# Mutating a nanobody against a nuclear transport factor 2 family protein

The target is a nuclear transport factor 2 family protein from Alphaproteobacteria, or possibly one domain of it. Its site consists of the N-terminal segment, the helix that follows, and neighbouring strands.

Target sequence: MDKIHLAQFAEATAHNDPDTAFKHVSEHIVLHSPIFDDAFIGKAEVRRVIQAVKSIVDATARTGIAEGDDRVVVFNTITLGGVSAETAELIQVDADGLIDRITVMWRPLRALLEGQGRLAGLLGRDR

Starting nanobody: QVQLQESGGGLVQPGGSLRLSCAASGTTINTFIMGWYRQAPGKERELVASIFSSGSTGYAESVEGRFTISRDNVKNTLYLQMNSLKPEDTAMYYCRDFFNDSWGQGTQVTVSS

Here is the predicted structure of the unmutated complex.
């Protein structure tokens, strides 16, 4: 599988370049939040969510990456509101190699609670 | 800290071939993603080829089928084999380690008709 879109997405998001990143995303992308139960669907909505999360994160450090045939998992540490989280972002591609699913996982619980408190109003979700 | 140094650029006729090399030195050779970028005068830098630690690759559509990225982990060297070169491939070519945020100095490739 050609992984150029996956590489471009990973690079652009690491450097806060959403215009470049979203050239490599499927129109049918689905994002699964670590906080909110219902998925975010579509290119515009997923972009809005990623930007909202970046607006509340004070620092990010990439700590690792794992790779599968049609996916990568990017590991980071982030800080927000004086709380630290370990994160994993599972990024999957479709048959054309475009990003079509992102699943975000955080730990510990106190970081999820801090994130929920900051993001609920921004995203119009309570749960 | 990873240091990157490109070589192998030069002047070549259309249809010709070049092989670029990127020697990596320092304490880290196990990178998850490395790639080759290029930048033509007046244009933005673009990723033309990437390789993951697994050996999986990706290519820009403009170079697919003509360029081949490879890595020699023993020599700690990244390569770009460029075949069927066109004038539009003229650019400064850069080696990149995505996770150490490292760039080389670049090597000029000029394809002149």
């Amino acid at each position: 599988m050609d992984k150029i879109h996956l590489a471009q997405f990973a690079e652009a998001t690491a450097h806060n370049d959403p215009d470049t990143a979203f050239k490599h995303v499927s129109e049918h992308i689905v994002l699964h939040s670590p906080i909110f139960d219902d998925a975010f669907i579509g290119k515009a909505e997923v972009r809005r969510v990623i930007q909202a999360v970046k607006s509340i994160v004070d620092a990010t450090a990439r700590t690792g990456i794992a790779e599968g045939d049609d996916r990568v998992v990017v590991f980071n540490t982030i800080t927000l509101g004086g709380v630290s989280a370990e994160t994993a972002e599972l990024i999957q591609v479709d048959a054309d190699g475009l990003i079509d699913r992102i699943t975000v996982m955080w730990r510990p619980l106190r970081a999820l609670l801090e994130g929920q408190g900051r993001l609920a109003g921004l995203l119009g979700r309570d749960r | 800290q990873v240091q990157l140094q490109e070589s192998g650029g030069g002047l070549v006729q259309p249809g010709g071939s070049l092989r670029l090399s990127c020697a990596a030195s320092g304490t880290t050779i196990n990178t998850f993603i490395m790639g080759w970028y290029r930048q033509a005068p007046g244009k933005e830098r673009e990723l033309v080829a990437s390789i993951f630690s697994s050996g999986s690759t990706g290519y820009a559509e403009s170079v697919e089928g003509r360029f081949t990225i490879s890595r020699d982990n023993v020599k700690n060297t990244l390569y770009l084999q460029m075949n069927s070169l066109k004038p539009e491939d003229t650019a400064m070519y850069y080696c990149r380690d995505f996770f150490n945020d490292s760039w080389g100095q670049g090597t000029q490739v000029t394809v002149s008709s």

Residues are numbered sequentially along each chain, without an antibody numbering scheme. All structures and effects on binding described here are computed predictions, and none has been measured in a laboratory.

At the start, the binder's CDR1 rests on target G64 and I65, CDR2 spans target K3 and E67, and CDR3 meets the helix around E11. Each candidate is made from, and compared with, the baseline: the best design so far.

## S54G, G58I and F98L

What happens with S54G and G58I in CDR2, plus F98L in CDR3?

Prediction: The candidate ranks far lower. Before mutation, S54 hydrogen-bonds to target E67, G58 grazes target D2, K3 and I4, and F98 lies against target A7 and E11. Isoleucine might crowd the target's N-terminus, but no reliable complex emerges to show which mutation matters.

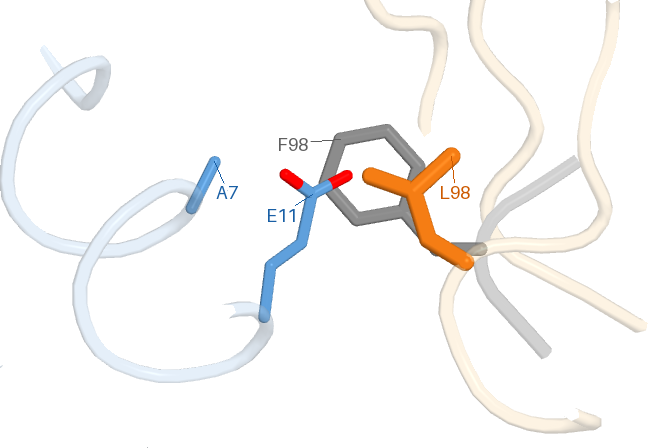
F98L beside target A7 and E11, with the old side chain gray, the new one orange and target residues blue. In every panel, a dashed line is a polar contact in that particular model; the description keeps to bonds found in a majority of the models.

## I29V, S54G and D101G

How does S54G fare alongside I29V in CDR1 and D101G in CDR3?

Prediction: The modelled interaction gets stronger, and all three mutations enter the baseline. G54 hydrogen-bonds to target E67 through its backbone, replacing the serine's bond, and the backbone of binder S56 joins in. Glycine's flexibility may help the loop settle around the carboxylate, though its contribution is not isolated. Binder F32 also gains contact with target R62 and T63. Position 29 has no steady contact before or after, and D101G gives up a hydrogen bond to target H15.

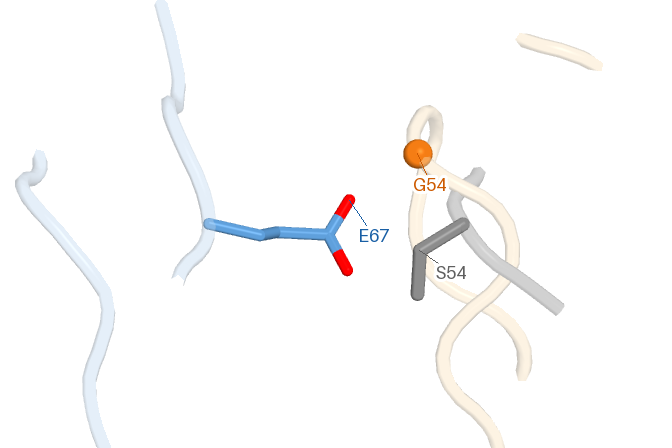
S54G beside target E67.

## G55S and Y59G

What follows from G55S and Y59G, both in CDR2?

Prediction: Predicted affinity falls sharply. In the baseline, G55 sits at the edge of target E67 and Y59 has a backbone hydrogen bond with target D2. The candidate cannot be placed with confidence; moving glycine from one position to another may alter the shape of CDR2.

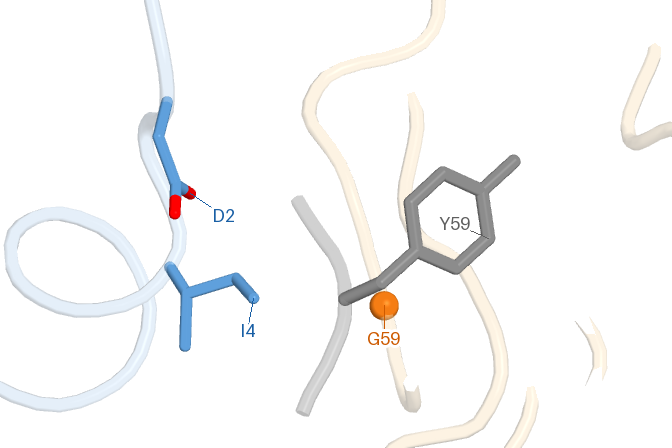
Y59G with target D2 and I4.

## F52T and G54S

What if CDR2 takes F52T and the reversion G54S?

Prediction: This candidate is predicted to bind much more weakly. F52 fits between helix and strands, against target K3, L6, A7, E67 and V72, while the G54 backbone bonds to E67. Small, polar threonine probably fills that space poorly, but the new arrangement is uncertain and the serine may contribute.

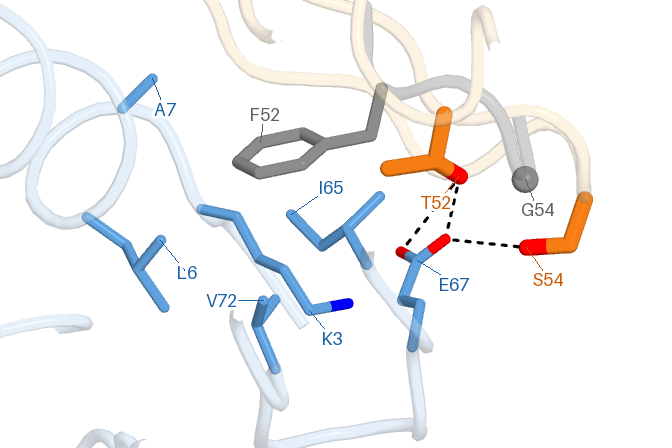
F52T and G54S among target K3, L6, A7, I65, E67 and V72.

## I33T and Y59F

How do I33T in CDR1 and Y59F in CDR2 compare with the baseline?

Prediction: The pair ranks far lower, with no dependable structure. I33 normally touches target I65, a hydrophobic pairing that threonine may weaken. Y59F removes only a hydroxyl, and the fate of the backbone bond with target D2 is unknown.

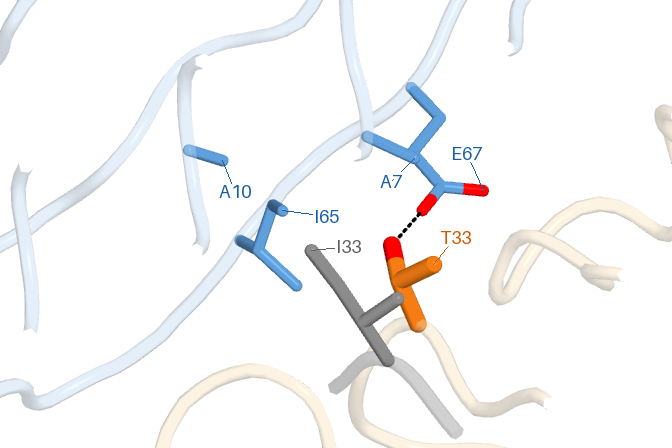
I33T near target A7, A10, I65 and E67.

## S53H and G58L

What do S53H and G58L do in CDR2?

Prediction: The modelled interaction gets much weaker. S53 only brushes target I65 and E67, as G58 does target D2, K3 and I4. Light contact need not mean spare room, so larger side chains may crowd the loop, although no trustworthy pose confirms this.

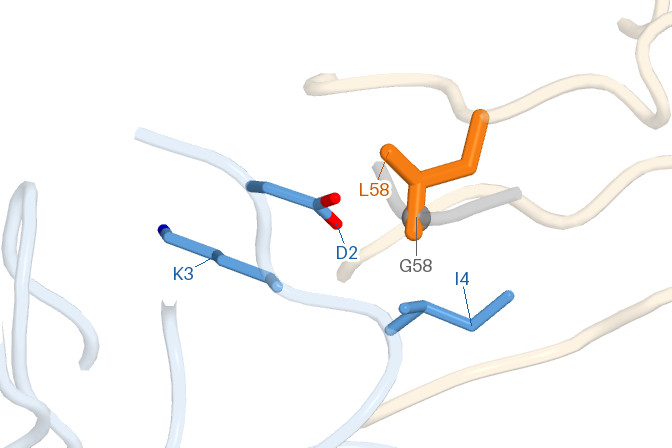
G58L beside target D2, K3 and I4.

## F32N, G58L and F99Y

What comes of combining F32N, G58L and F99Y, one in each CDR?

Prediction: Predicted affinity drops steeply, and the binder's placement becomes uncertain. In the baseline, F32 covers the target strand from R62 to I65, and F99 meets target A10, A14 and R62. More polar replacements may suit these surfaces less well, while leucine again adds bulk near the target's N-terminus.

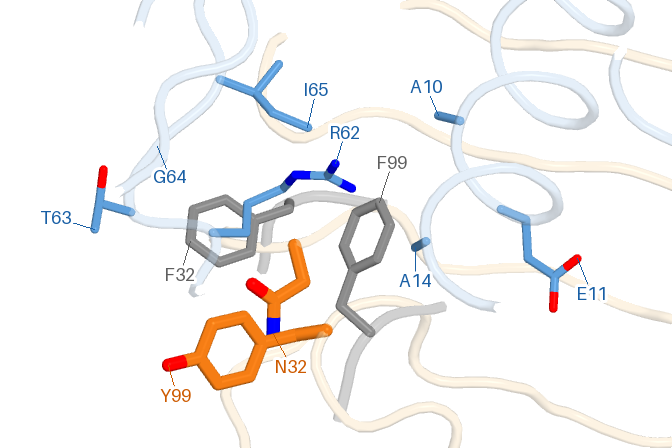
F99Y and F32N laid onto the earlier design's pose, with target A10, E11, A14 and R62 to I65.

## F32R, Y59V and F99I

How about F32R, Y59V and F99I, again spread across the CDRs?

Prediction: The candidate ranks lower, and the binder shifts. R32 leaves the phenylalanine's strand contacts and just reaches target E67. I99 moves from target A10, A14 and R62 to G64 and I65, while V59 loses the bond with target D2 and skims I4. New contacts form, including binder Y37 with target E11, but apparently do not offset losses such as the bond from binder G54 to E67.

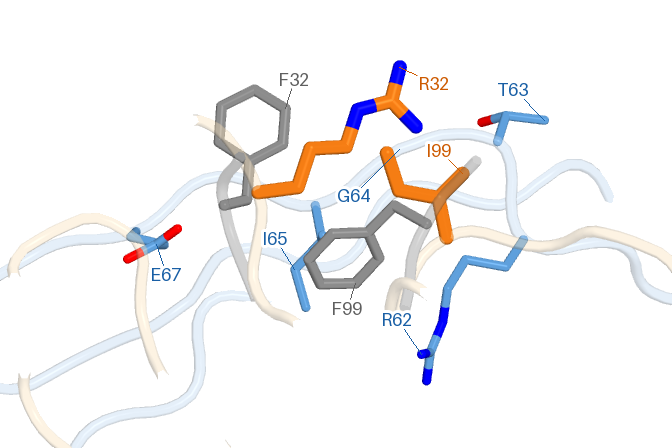
F99I and F32R with target R62 to I65 and E67, the old binder laid onto the new pose.

## T28I and Y59K

What is the effect of T28I in CDR1 with Y59K in CDR2?

Prediction: The candidate is predicted to bind much more tightly and becomes the baseline. K59 keeps the backbone hydrogen bond with target D2. Its positive charge may ease repulsion between D2 and nearby binder E64, although no salt bridge appears. Position 28 has no steady target contact in either form, but an indirect role remains possible. Elsewhere, binder Y37 gains a hydrogen bond to target E11, F52 reaches target I65, and the G55 backbone bonds to target E67.

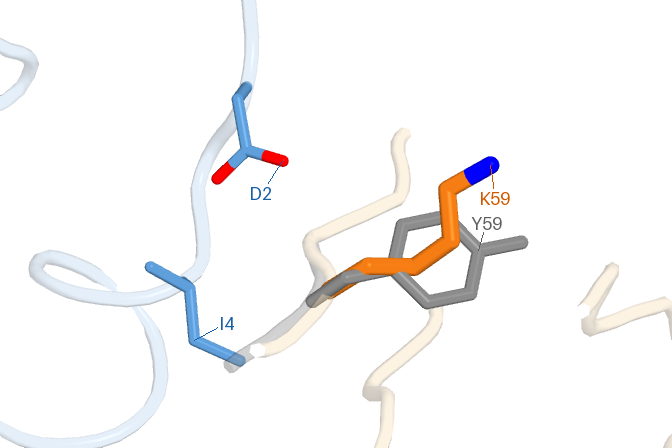
Y59K beside target D2 and I4.

## S56V and F98I

Where do S56V in CDR2 and F98I in CDR3 leave the design?

Prediction: It ranks far lower, without a reliable pose. S56 hydrogen-bonds to target K3 and E67, and valine has no hydroxyl for that role. F98 rests on target A7 and E11 and has a backbone bond with H15, which a β-branched isoleucine could also disturb.

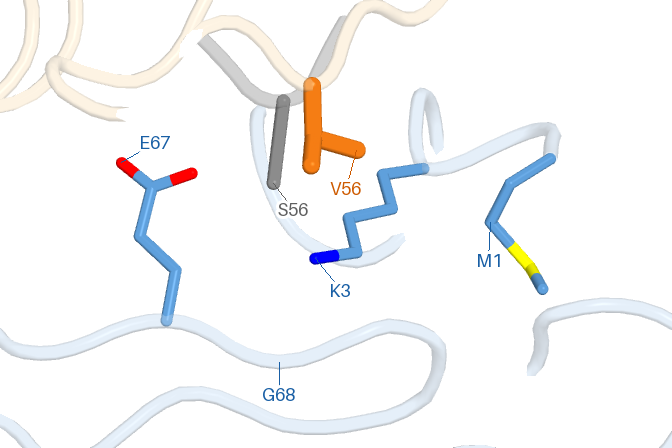
S56V with target M1, K3, E67 and G68.

## S53L, S56T and G101F

What if S53L and S56T in CDR2 accompany G101F in CDR3?

Prediction: The modelled interaction weakens greatly. Threonine keeps a hydroxyl but adds a methyl where S56 bridges target K3 and E67. The other mutations enlarge residues that lightly touch the target, S53 at I65 and E67, and G101 at H15. Crowding is plausible, but the complex is too uncertain to locate it.

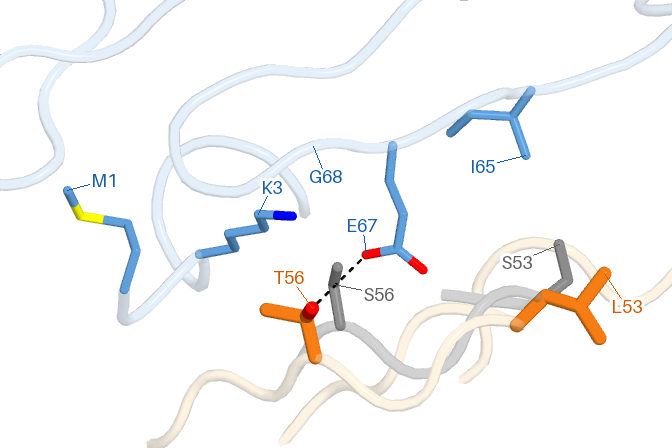
S56T and S53L near target M1, K3, I65, E67 and G68.

## F32Y, F52W and G101H

How does the binder respond to F32Y, F52W and G101H, one per CDR?

Prediction: Predicted affinity falls a long way. Y32 keeps target G64 and I65 but loses R62 and T63. W52 touches the same residues as F52, and H101 stays peripheral. Despite some new contacts, binder Y37 loses its bond to target E11, and the G55 and S56 backbones lose theirs to target E67. The larger side chains may be displacing their neighbours.

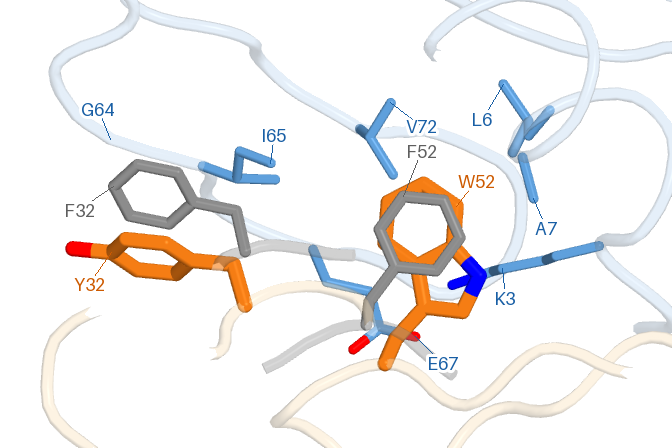
F52W and F32Y with target K3, L6, A7, G64, I65, E67 and V72.

## F52W and S53I

What does F52W do when paired with its CDR2 neighbour S53I?

Prediction: This pair ranks far lower. W52 retains the phenylalanine's partners, I53 grazes target E67 but no longer I65, and binder R96 gains a hydrogen bond to target H15. These contacts do not explain the drop.

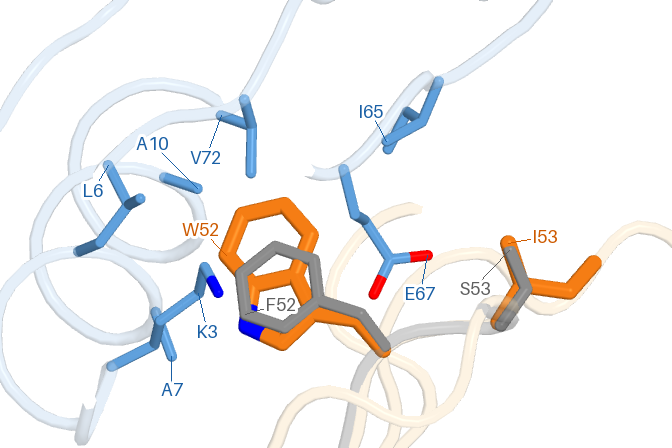
F52W and S53I with target K3, L6, A7, A10, I65, E67 and V72.

## F98L and G101V

What results from F98L and G101V in CDR3?

Prediction: Predicted affinity is about unchanged, and the baseline stays. L98 still lies against target A7 and E11, though without the backbone bond to H15, and V101, like glycine, hardly touches H15. An aromatic ring therefore seems dispensable at position 98.

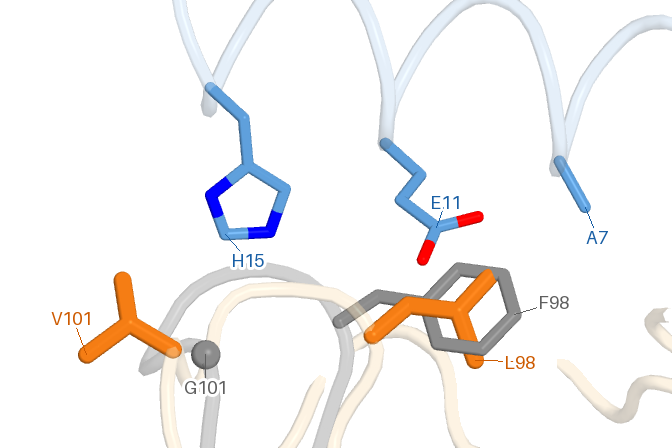
F98L and G101V beside target A7, E11 and H15.

## F32Y and S56Y

How do two tyrosines fare, F32Y in CDR1 and S56Y in CDR2?

Prediction: The candidate is predicted to bind far more weakly. Y32 stays on the strand and hydrogen-bonds to the backbone of target T63. Y56 spreads over target K3, E67, G68 and D69 but loses the serine's hydrogen bonds. Binder G55 also releases E67, and F52 loses target L6 and I65. The added packing seems a poor substitute for the compact polar network.

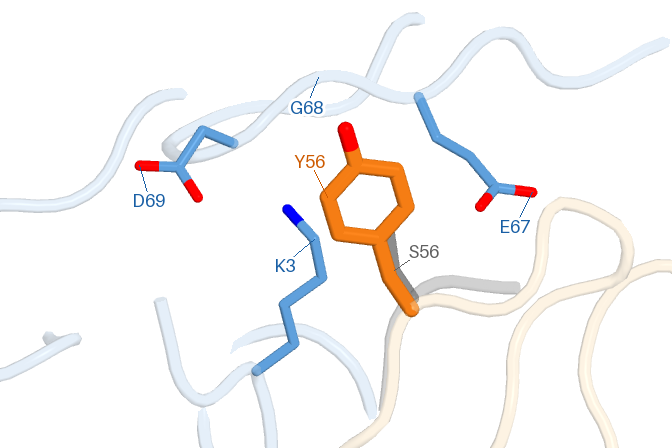
S56Y against target K3, E67, G68 and D69.

## F32W and G101S

What changes with F32W in CDR1 and G101S in CDR3?

Prediction: The modelled interaction gets weaker. W32 covers target R62 to I65 as phenylalanine does, and position 101 remains at the fringe of target H15. Binder R96 trades packing against target E11 for a hydrogen bond to H15. The contacts offer no clear cause.

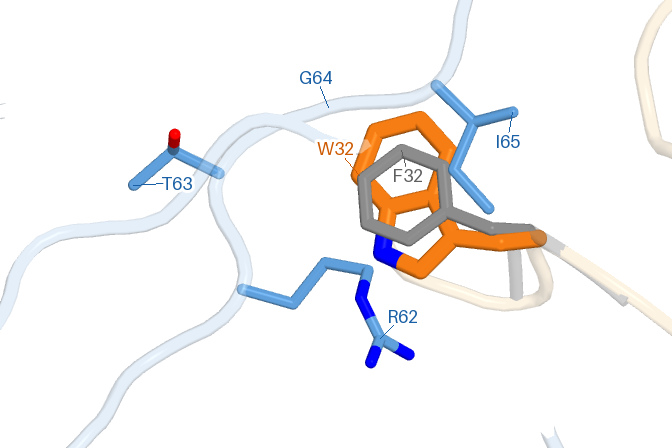
F32W over target R62, T63, G64 and I65.

## F52M, K59Y and F99L

What happens with F52M and the reversion K59Y in CDR2, plus F99L in CDR3?

Prediction: The candidate ranks far lower and has no convincing placement. It gives up the F52 ring between the target's helix and strands, the positive charge near target D2, and the F99 ring against target A10, A14 and R62. Any of these losses could matter.

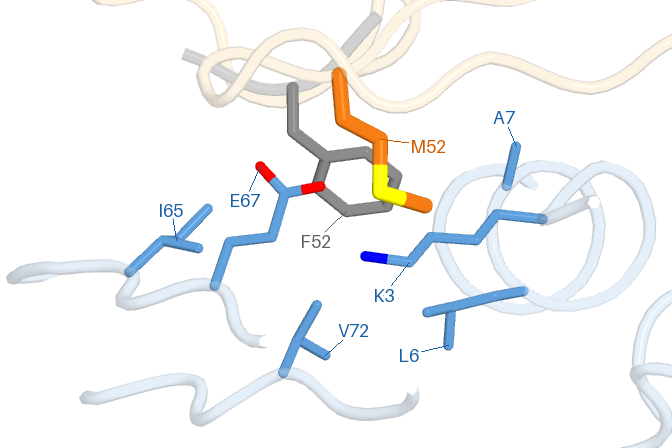
F52M among target K3, L6, A7, I65, E67 and V72.

## Which design ranks highest?

The best design carries T28I, I29V, S54G, Y59K and D101G. It ranks far higher than the start, and its interface is predicted with confidence.

Final nanobody: QVQLQESGGGLVQPGGSLRLSCAASGTIVNTFIMGWYRQAPGKERELVASIFSGGSTGKAESVEGRFTISRDNVKNTLYLQMNSLKPEDTAMYYCRDFFNGSWGQGTQVTVSS

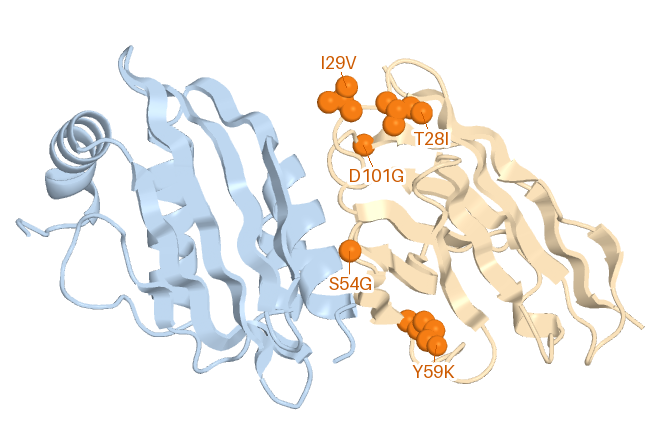
The final complex, with the target pale blue, the binder pale orange and side chains that differ from the start as orange spheres.

## What does this target want from a binder?

The predictions favor hydrophobic side chains of fitting size: binder F52 between helix and strands, F32 and I33 on the strand around target I65, F99 against target A10, A14 and R62, and framework L47 on target I4 and Q8. Position 98 appears to accept phenylalanine or leucine.

They also favor a compact CDR2 turn, with G54, G55 and S56 offering backbone hydrogen bonds to target E67, and S56 and T57 bonding to target K3. Binder Y37 and R96 pair with target E11, and lysine at position 59 appears to suit the acidic surroundings of target D2.

Candidates rank lower when they replace F32 or F52, even with other aromatics, or enlarge positions 53, 56 or 58. Because these mutations always come with others, the advice to avoid them rests on a recurring pattern, without proof against any one alone.